# Shaping a minibinder against ribonuclease 3

The starting design is a 71-residue, three-helix minibinder that lays its first two helices against a largely helical surface. That surface belongs to the RNase III domain of ribonuclease 3 from *Nitrosomonas europaea*.

Target sequence: YAVFLQKLGYTFKQPDLLREALTHRSLGFPNNERFEFLGDSVLNCAVSTLLFKRFPSLPEGDLTRLRANFVNQQALHRLASALGIGELILLGEGERKSGGHHRPSILANAVEAIIGAIYLESG

Starting binder: SAASSPSSPRGRFYRALTRIYLVGYASKLREAEDGELSEEALALRAGARVFLSEFGDVSDDDVDRAARRFL

Here is the predicted structure of the unmutated complex.
Amino acid sequence: YAVFLQKLGYTFKQPDLLREALTHRSLGFPNNERFEFLGDSVLNCAVSTLLFKRFPSLPEGDLTRLRANFVNQQALHRLASALGIGELILLGEGERKSGGHHRPSILANAVEAIIGAIYLESG
Amino acid sequence: SAASSPSSPRGRFYRALTRIYLVGYASKLREAEDGELSEEALALRAGARVFLSEFGDVSDDDVDRAARRFL
Repeated sequence: YAVFLQKLGYTFKQPDLLREALTHRSLGFPNNERFEFLGDSVLNCAVSTLLFKRFPSLPEGDLTRLRANFVNQQALHRLASALGIGELILLGEGERKSGGHHRPSILANAVEAIIGAIYLESG
Repeated sequence: SAASSPSSPRGRFYRALTRIYLVGYASKLREAEDGELSEEALALRAGARVFLSEFGDVSDDDVDRAARRFL
């Protein structure tokens, strides 16, 4: 946790938010699906806002393609790997045995969930 | 209305996003053995630069300097 928190640069006032953001649905409820829902929305909004401001002459189609490079599953999986999220993700026993802690979709969703948790607490 | 100050709630959120993308970019810098950046690395640098530009004008060199602190 300590190395991860140092990289993240954000200290949760409510540590349970981070734990829930790291909890895959294979462990039941509560899990990170609602935080992922929020994180997806606020990440896309933040990126869209910044691209809109930075590239005022860029057509919408180009903005949409550019945004995808920052928020697609491949990009989010790279972020998750760099943050070491695979070592922190909480998985049900069956999901972990099948390699869930390396699965791109699970790790990318966890990044969005962490972003959602940060937004909920920082906002 | 959003605030651009680094100490505001919005600024703290943007700073966290910036660090996430810088850490990701630093990871790709560590992997670049030929000195050539992959399309993914370039996208991560661009993302970090976009978030950093909310706090002031930055160059790609500024982003690289910041990312190297994580190597």

All structures and binding effects here are computed, and none has been measured.

In binder helix 1, Phe13, Leu17 and Ile20 cover hydrophobic target residues, while Arg19 and Tyr21 hydrogen-bond to the target's backbone. Helix 2 rests against target Val47, Leu50, Leu51 and Phe70. Each mutant is built on the current lead, initially this design.

## 1. What does E40D + R49K do?

Both helix 2 changes preserve charge. Binder Glu40 hydrogen-bonds to target Gln74 and forms a salt bridge with Arg78, while binder Arg49 sits near target Arg54.

Computed binding stays about level, so the starting design remains. Asp40 keeps the hydrogen bond, and Lys49 still faces a like charge. The salt bridge passes to binder Glu31, which may compensate.

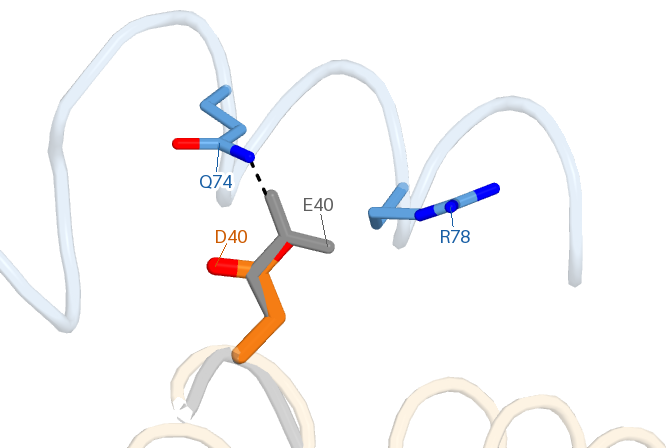
E40D beside target Gln74 and Arg78, with the old side chain gray, the new one orange and target residues blue. Throughout, dashed lines are the polar contacts of just the one model drawn; only those that persist from model to model count as bonds in the text.

## 2. How does F13V + R19S + S27V + F70K fare?

Binder Phe13 nestles among target Val42, Ile115, Ile118 and Tyr119, and binder Arg19 bonds to the backbone of target Gln6 and Lys7. Binder Ser27 meets target Ala82, while binder Phe70, in helix 3, grazes target Lys7.

This mutant is a poorer predicted binder and is dropped. Val13 retains only Tyr119, and Ser19 only its bond to Lys7. Val27 still meets Ala82, and Lys70 finds no lasting partner. Shrinking positions 13 and 19 is the likeliest cost.

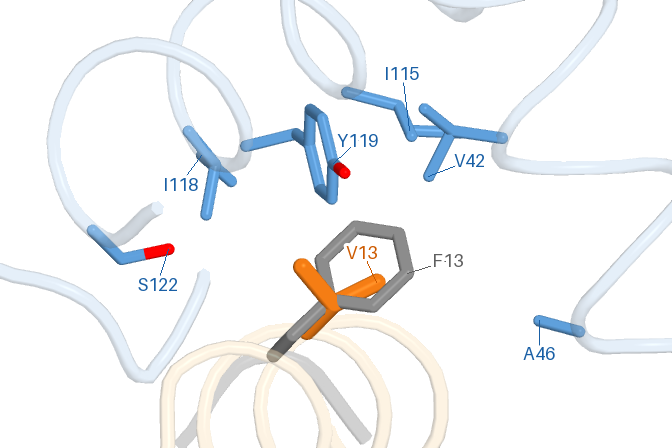
F13V with target Val42, Ala46, Ile115, Ile118, Tyr119 and Ser122.

## 3. What comes of G47A + V50L?

In helix 2, binder Gly47 hardly reaches target Phe70, and binder Val50 touches target Leu50 and Leu51.

The modelled interface improves, making this the current lead. Ala47 now rests on target Phe70, and the new leucine adds target Arg54 and Phe70 to valine's partners. Together they probably fill the space better, and alanine also favors a helix more than glycine does.

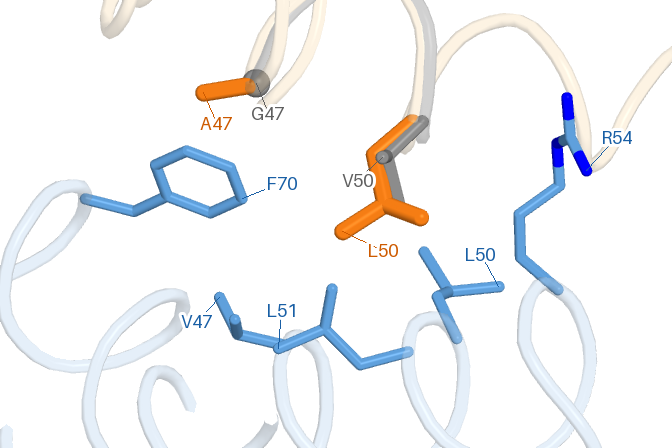
V50L and G47A with target Val47, Leu50, Leu51, Arg54 and Phe70.

## 4. What happens with L44F?

Binder Leu44, in helix 2, only brushes target Arg78 and Leu79.

Computed binding goes up, and the change joins the current lead. Phe44 lies against target Ala75, Arg78 and Leu79, suggesting that the broad ring covers a patch leucine could scarcely reach.

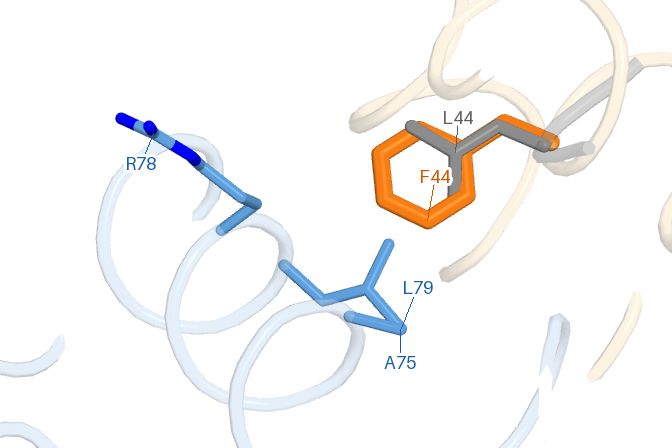
L44F with target Ala75, Arg78 and Leu79.

## 5. How does L50K affect the interface?

Binder Leu50 sits against the target's hydrophobic Leu50, Leu51 and Phe70.

The modelled interaction gets much weaker, so leucine stays. Lys50 keeps those neighbors and also touches target Arg54 and Phe55. Extra contact probably cannot repay the cost of placing a positive charge among greasy side chains and beside an arginine.

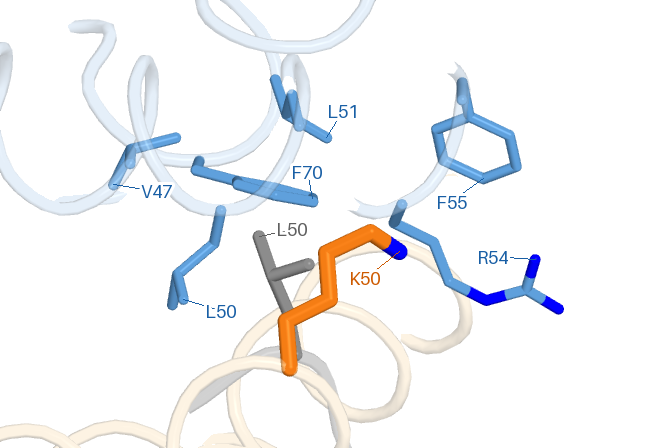
L50K with target Val47, Leu50, Leu51, Arg54, Phe55 and Phe70.

## 6. Where does V23I + G24W + L50V + S53G take the design?

Binder Val23 contacts target Lys7, Ala82 and Leu83, and binder Gly24 skims target Leu79 and Ala82. In helix 2, Leu50 occupies the hydrophobic patch just described, while Ser53 has no regular partner.

The predicted effect is strongly negative, and the mutant is discarded. Ile23 keeps the same neighbors, Trp24 reaches target Arg78 and Leu79, and Gly53 stays unengaged. Val50 touches target Leu50 and Arg54 but loses Leu51 and Phe70. Thinner packing, tryptophan's bulk and a helix-loosening glycine could all contribute.

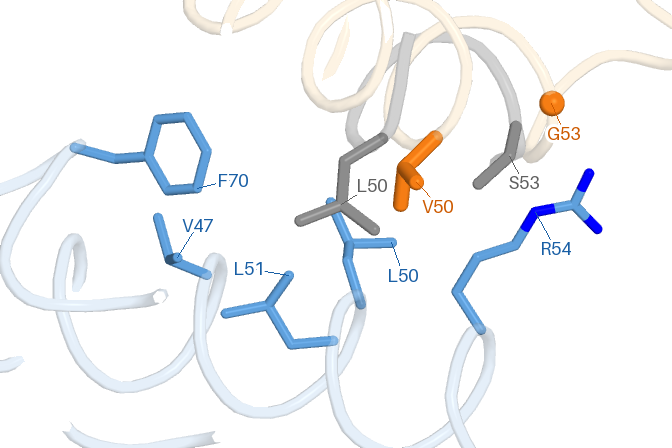
L50V and S53G with target Val47, Leu50, Leu51, Arg54 and Phe70.

## 7. What is the effect of E31R + A43S?

Binder Glu31, in helix 1, has no stable target contact in the current lead. Binder Ala43, in helix 2, touches target Phe70.

The modelled interaction is essentially unchanged, and neither change is kept. Arg31 remains unpaired and Ser43 still touches Phe70, so either small side chain seems to fit at 43.

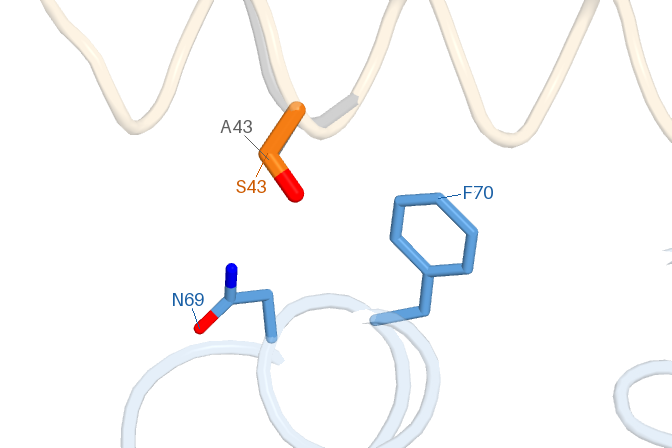
A43S with target Asn69 and Phe70.

## 8. What about E31R + S59T?

Neither binder Glu31 nor Ser59, in a binder loop, consistently touches the target.

Computed binding holds steady, and the current lead stands. Arg31 now approaches the like-charged target Arg78, while Thr59 makes no lasting contact. Both may be too peripheral to matter much.

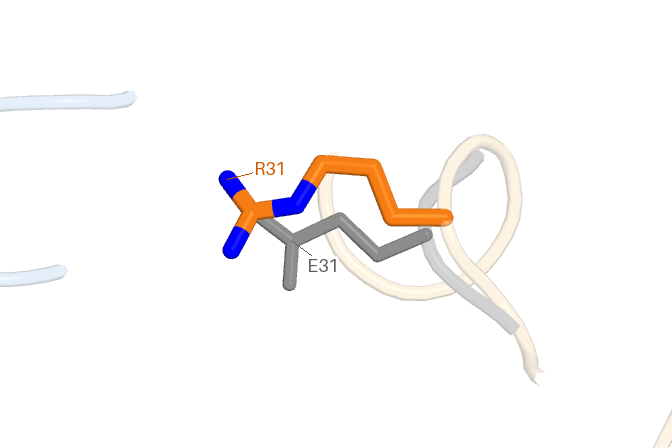
E31R, with no target residue near enough to draw.

## 9. How does K28E + F51L turn out?

Binder Lys28, in helix 1, puts a positive charge near target Arg78. Binder Phe51, in helix 2, leans on target Val47 and Leu50.

The modelled interface deteriorates sharply, and the pair is rejected. Glu28 forms a salt bridge with Arg78, but Leu51 loses Val47. Since the charge pairing looks favorable, the missing ring is the likelier cause, though neither change is tested alone.

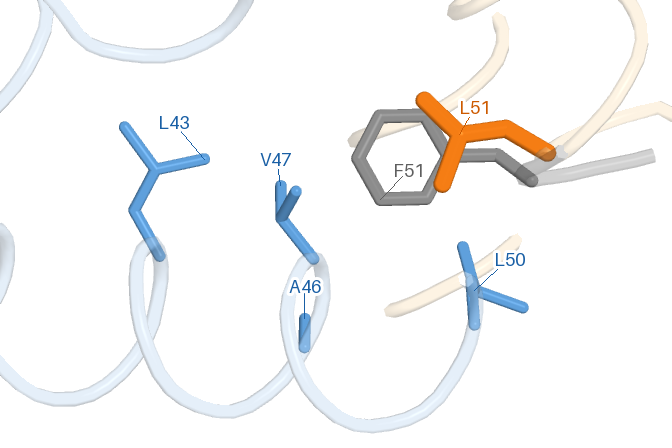
F51L with target Leu43, Ala46, Val47 and Leu50.

## 10. What does E40H do?

Binder Glu40 lies along target Arg78 and pairs with its charge.

The predicted effect is neutral, so glutamate stays. His40 still rests against Arg78 and hydrogen-bonds to it, apparently an adequate substitute for the salt bridge.

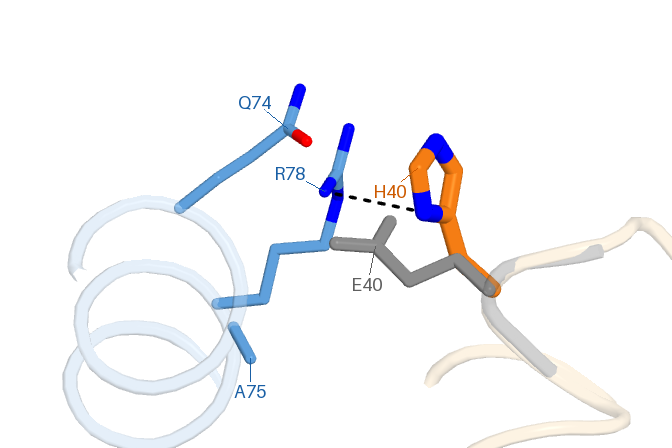
E40H with target Gln74, Ala75 and Arg78.

## 11. What follows from E40D + A47L?

Binder Glu40 pairs with target Arg78, and binder Ala47 sits against target Phe70.

Computed binding goes down, and both changes are set aside. Asp40 preserves the salt bridge, while Leu47 touches target Val47 as well as Phe70. Aspartate is tolerated in mutant 1, so suspicion falls on leucine, which may be too bulky here.

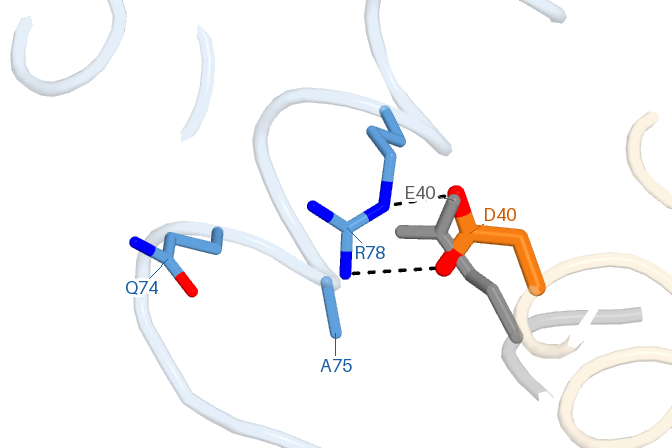
E40D with target Gln74, Ala75 and Arg78.

## 12. How does F13Y compare?

This change adds a hydroxyl to binder Phe13, whose ring contacts target Val42, Ile115 and Tyr119.

The modelled interaction gets weaker, and phenylalanine is retained. Tyr13 keeps those contacts and adds hydrogen bonds to the backbone of target Val42 and Leu43, so its contacts alone do not explain the result. Burying the hydroxyl may cost more than those bonds return.

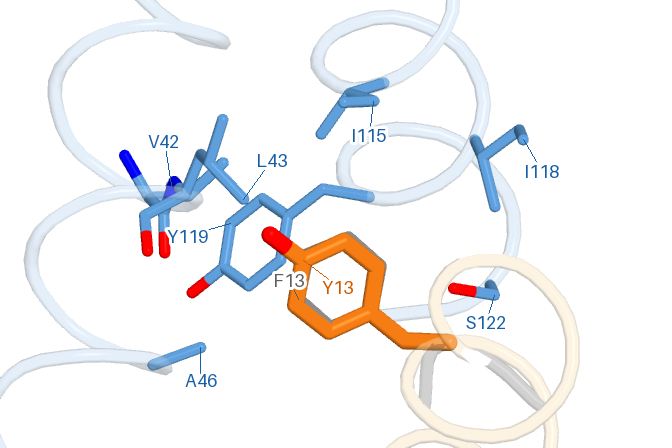
F13Y with target Val42, Leu43, Ala46, Ile115, Ile118, Tyr119 and Ser122.

## 13. What happens with K28E + E33K + V58P + R69E?

Binder Lys28 faces the like-charged target Arg78. The binder's loop residues Glu33 and Val58, and Arg69 in helix 3, have no persistent target contacts.

This mutant is a better predicted binder and becomes the current lead. Binder Glu28 and Glu31 both form salt bridges with Arg78, replacing the one from Glu40, while the other new residues stay off the interface. Charge matching plausibly helps, but K28E also appears in the much poorer predicted binder of mutant 9, and its companions here may contribute.

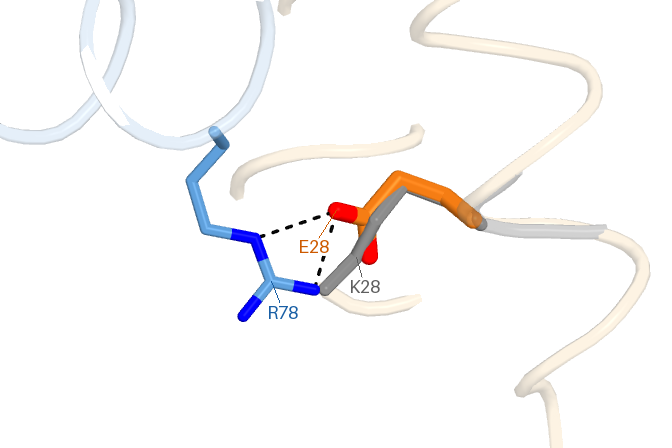
K28E with target Arg78.

## 14. How does P9A + E28A + A46S + E69R fare?

Binder Pro9, in helix 1, lightly brushes target Ser122 and Gly123. Binder Glu28 pairs with target Arg78, binder Ala46 touches target Phe70, and binder Glu69 has no steady partner.

The predicted effect is negative, so the current lead is kept. Ala9 meets Gly123, Ser46 keeps Phe70, and Arg69 remains unengaged. Ala28 gives up the salt bridge, a plausible cost even though binder Ser27 and Glu40 gain polar contacts with Arg78.

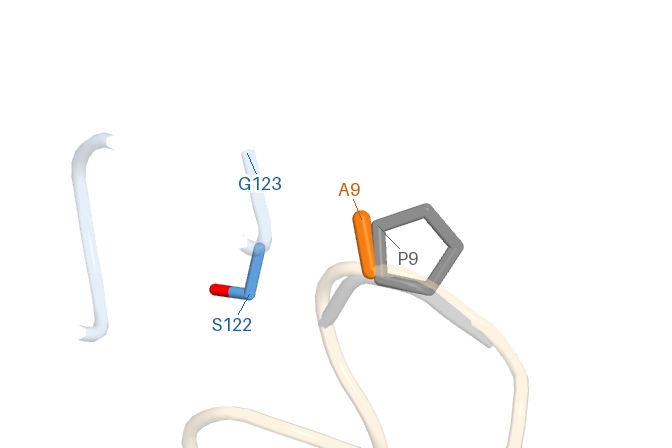
P9A with target Ser122 and Gly123.

## 15. What does A43S do alone?

Binder Ala43 presents its methyl group to target Phe70.

Computed binding is about the same, and alanine stays. Ser43 instead hydrogen-bonds to the backbone of target Asn69, perhaps an even trade for a small nonpolar contact.

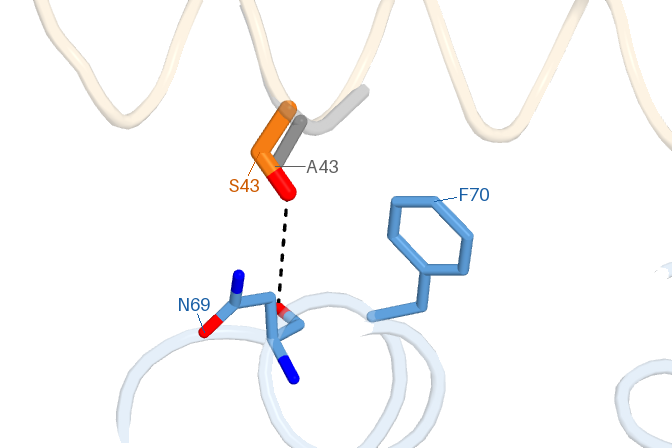
A43S with target Asn69 and Phe70.

## What this target wants

The best design is mutant 13, a far better predicted binder than the start. It carries K28E + E33K + L44F + G47A + V50L + V58P + R69E.

Final binder: SAASSPSSPRGRFYRALTRIYLVGYASELREAKDGELSEEALAFRAAARLFLSEFGDPSDDDVDRAAREFL

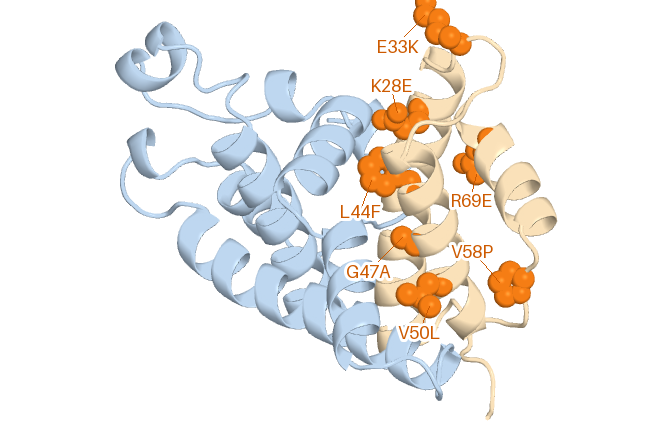
The final complex, with the target pale blue, the binder pale orange and side chains that differ from the start as orange spheres.

The predictions favor a hydrophobic face spanning two binder helices. Helix 1 supplies Phe13 against target Val42, Ile115 and Tyr119. Binder Leu17 and Ile20 extend that face, and Arg19 and Tyr21 add hydrogen bonds to the target's backbone, though none of these four is varied alone.

On helix 2, the predictions favor Phe44 against target Ala75, Arg78 and Leu79, and leucine at 50 against target Leu50, Leu51 and Phe70. Combined changes also point to a small alanine at 47, an aromatic ring at 51 and an acidic residue at 28, facing target Arg78. Binder positions 40 and 43 are more forgiving, accepting histidine and serine respectively.

The clearest things to avoid in the modelled binder are lysine at 50 and tyrosine at 13. With less certainty, the predictions also discourage shrinking 13, 19, 50 or 51, or enlarging 47 to leucine.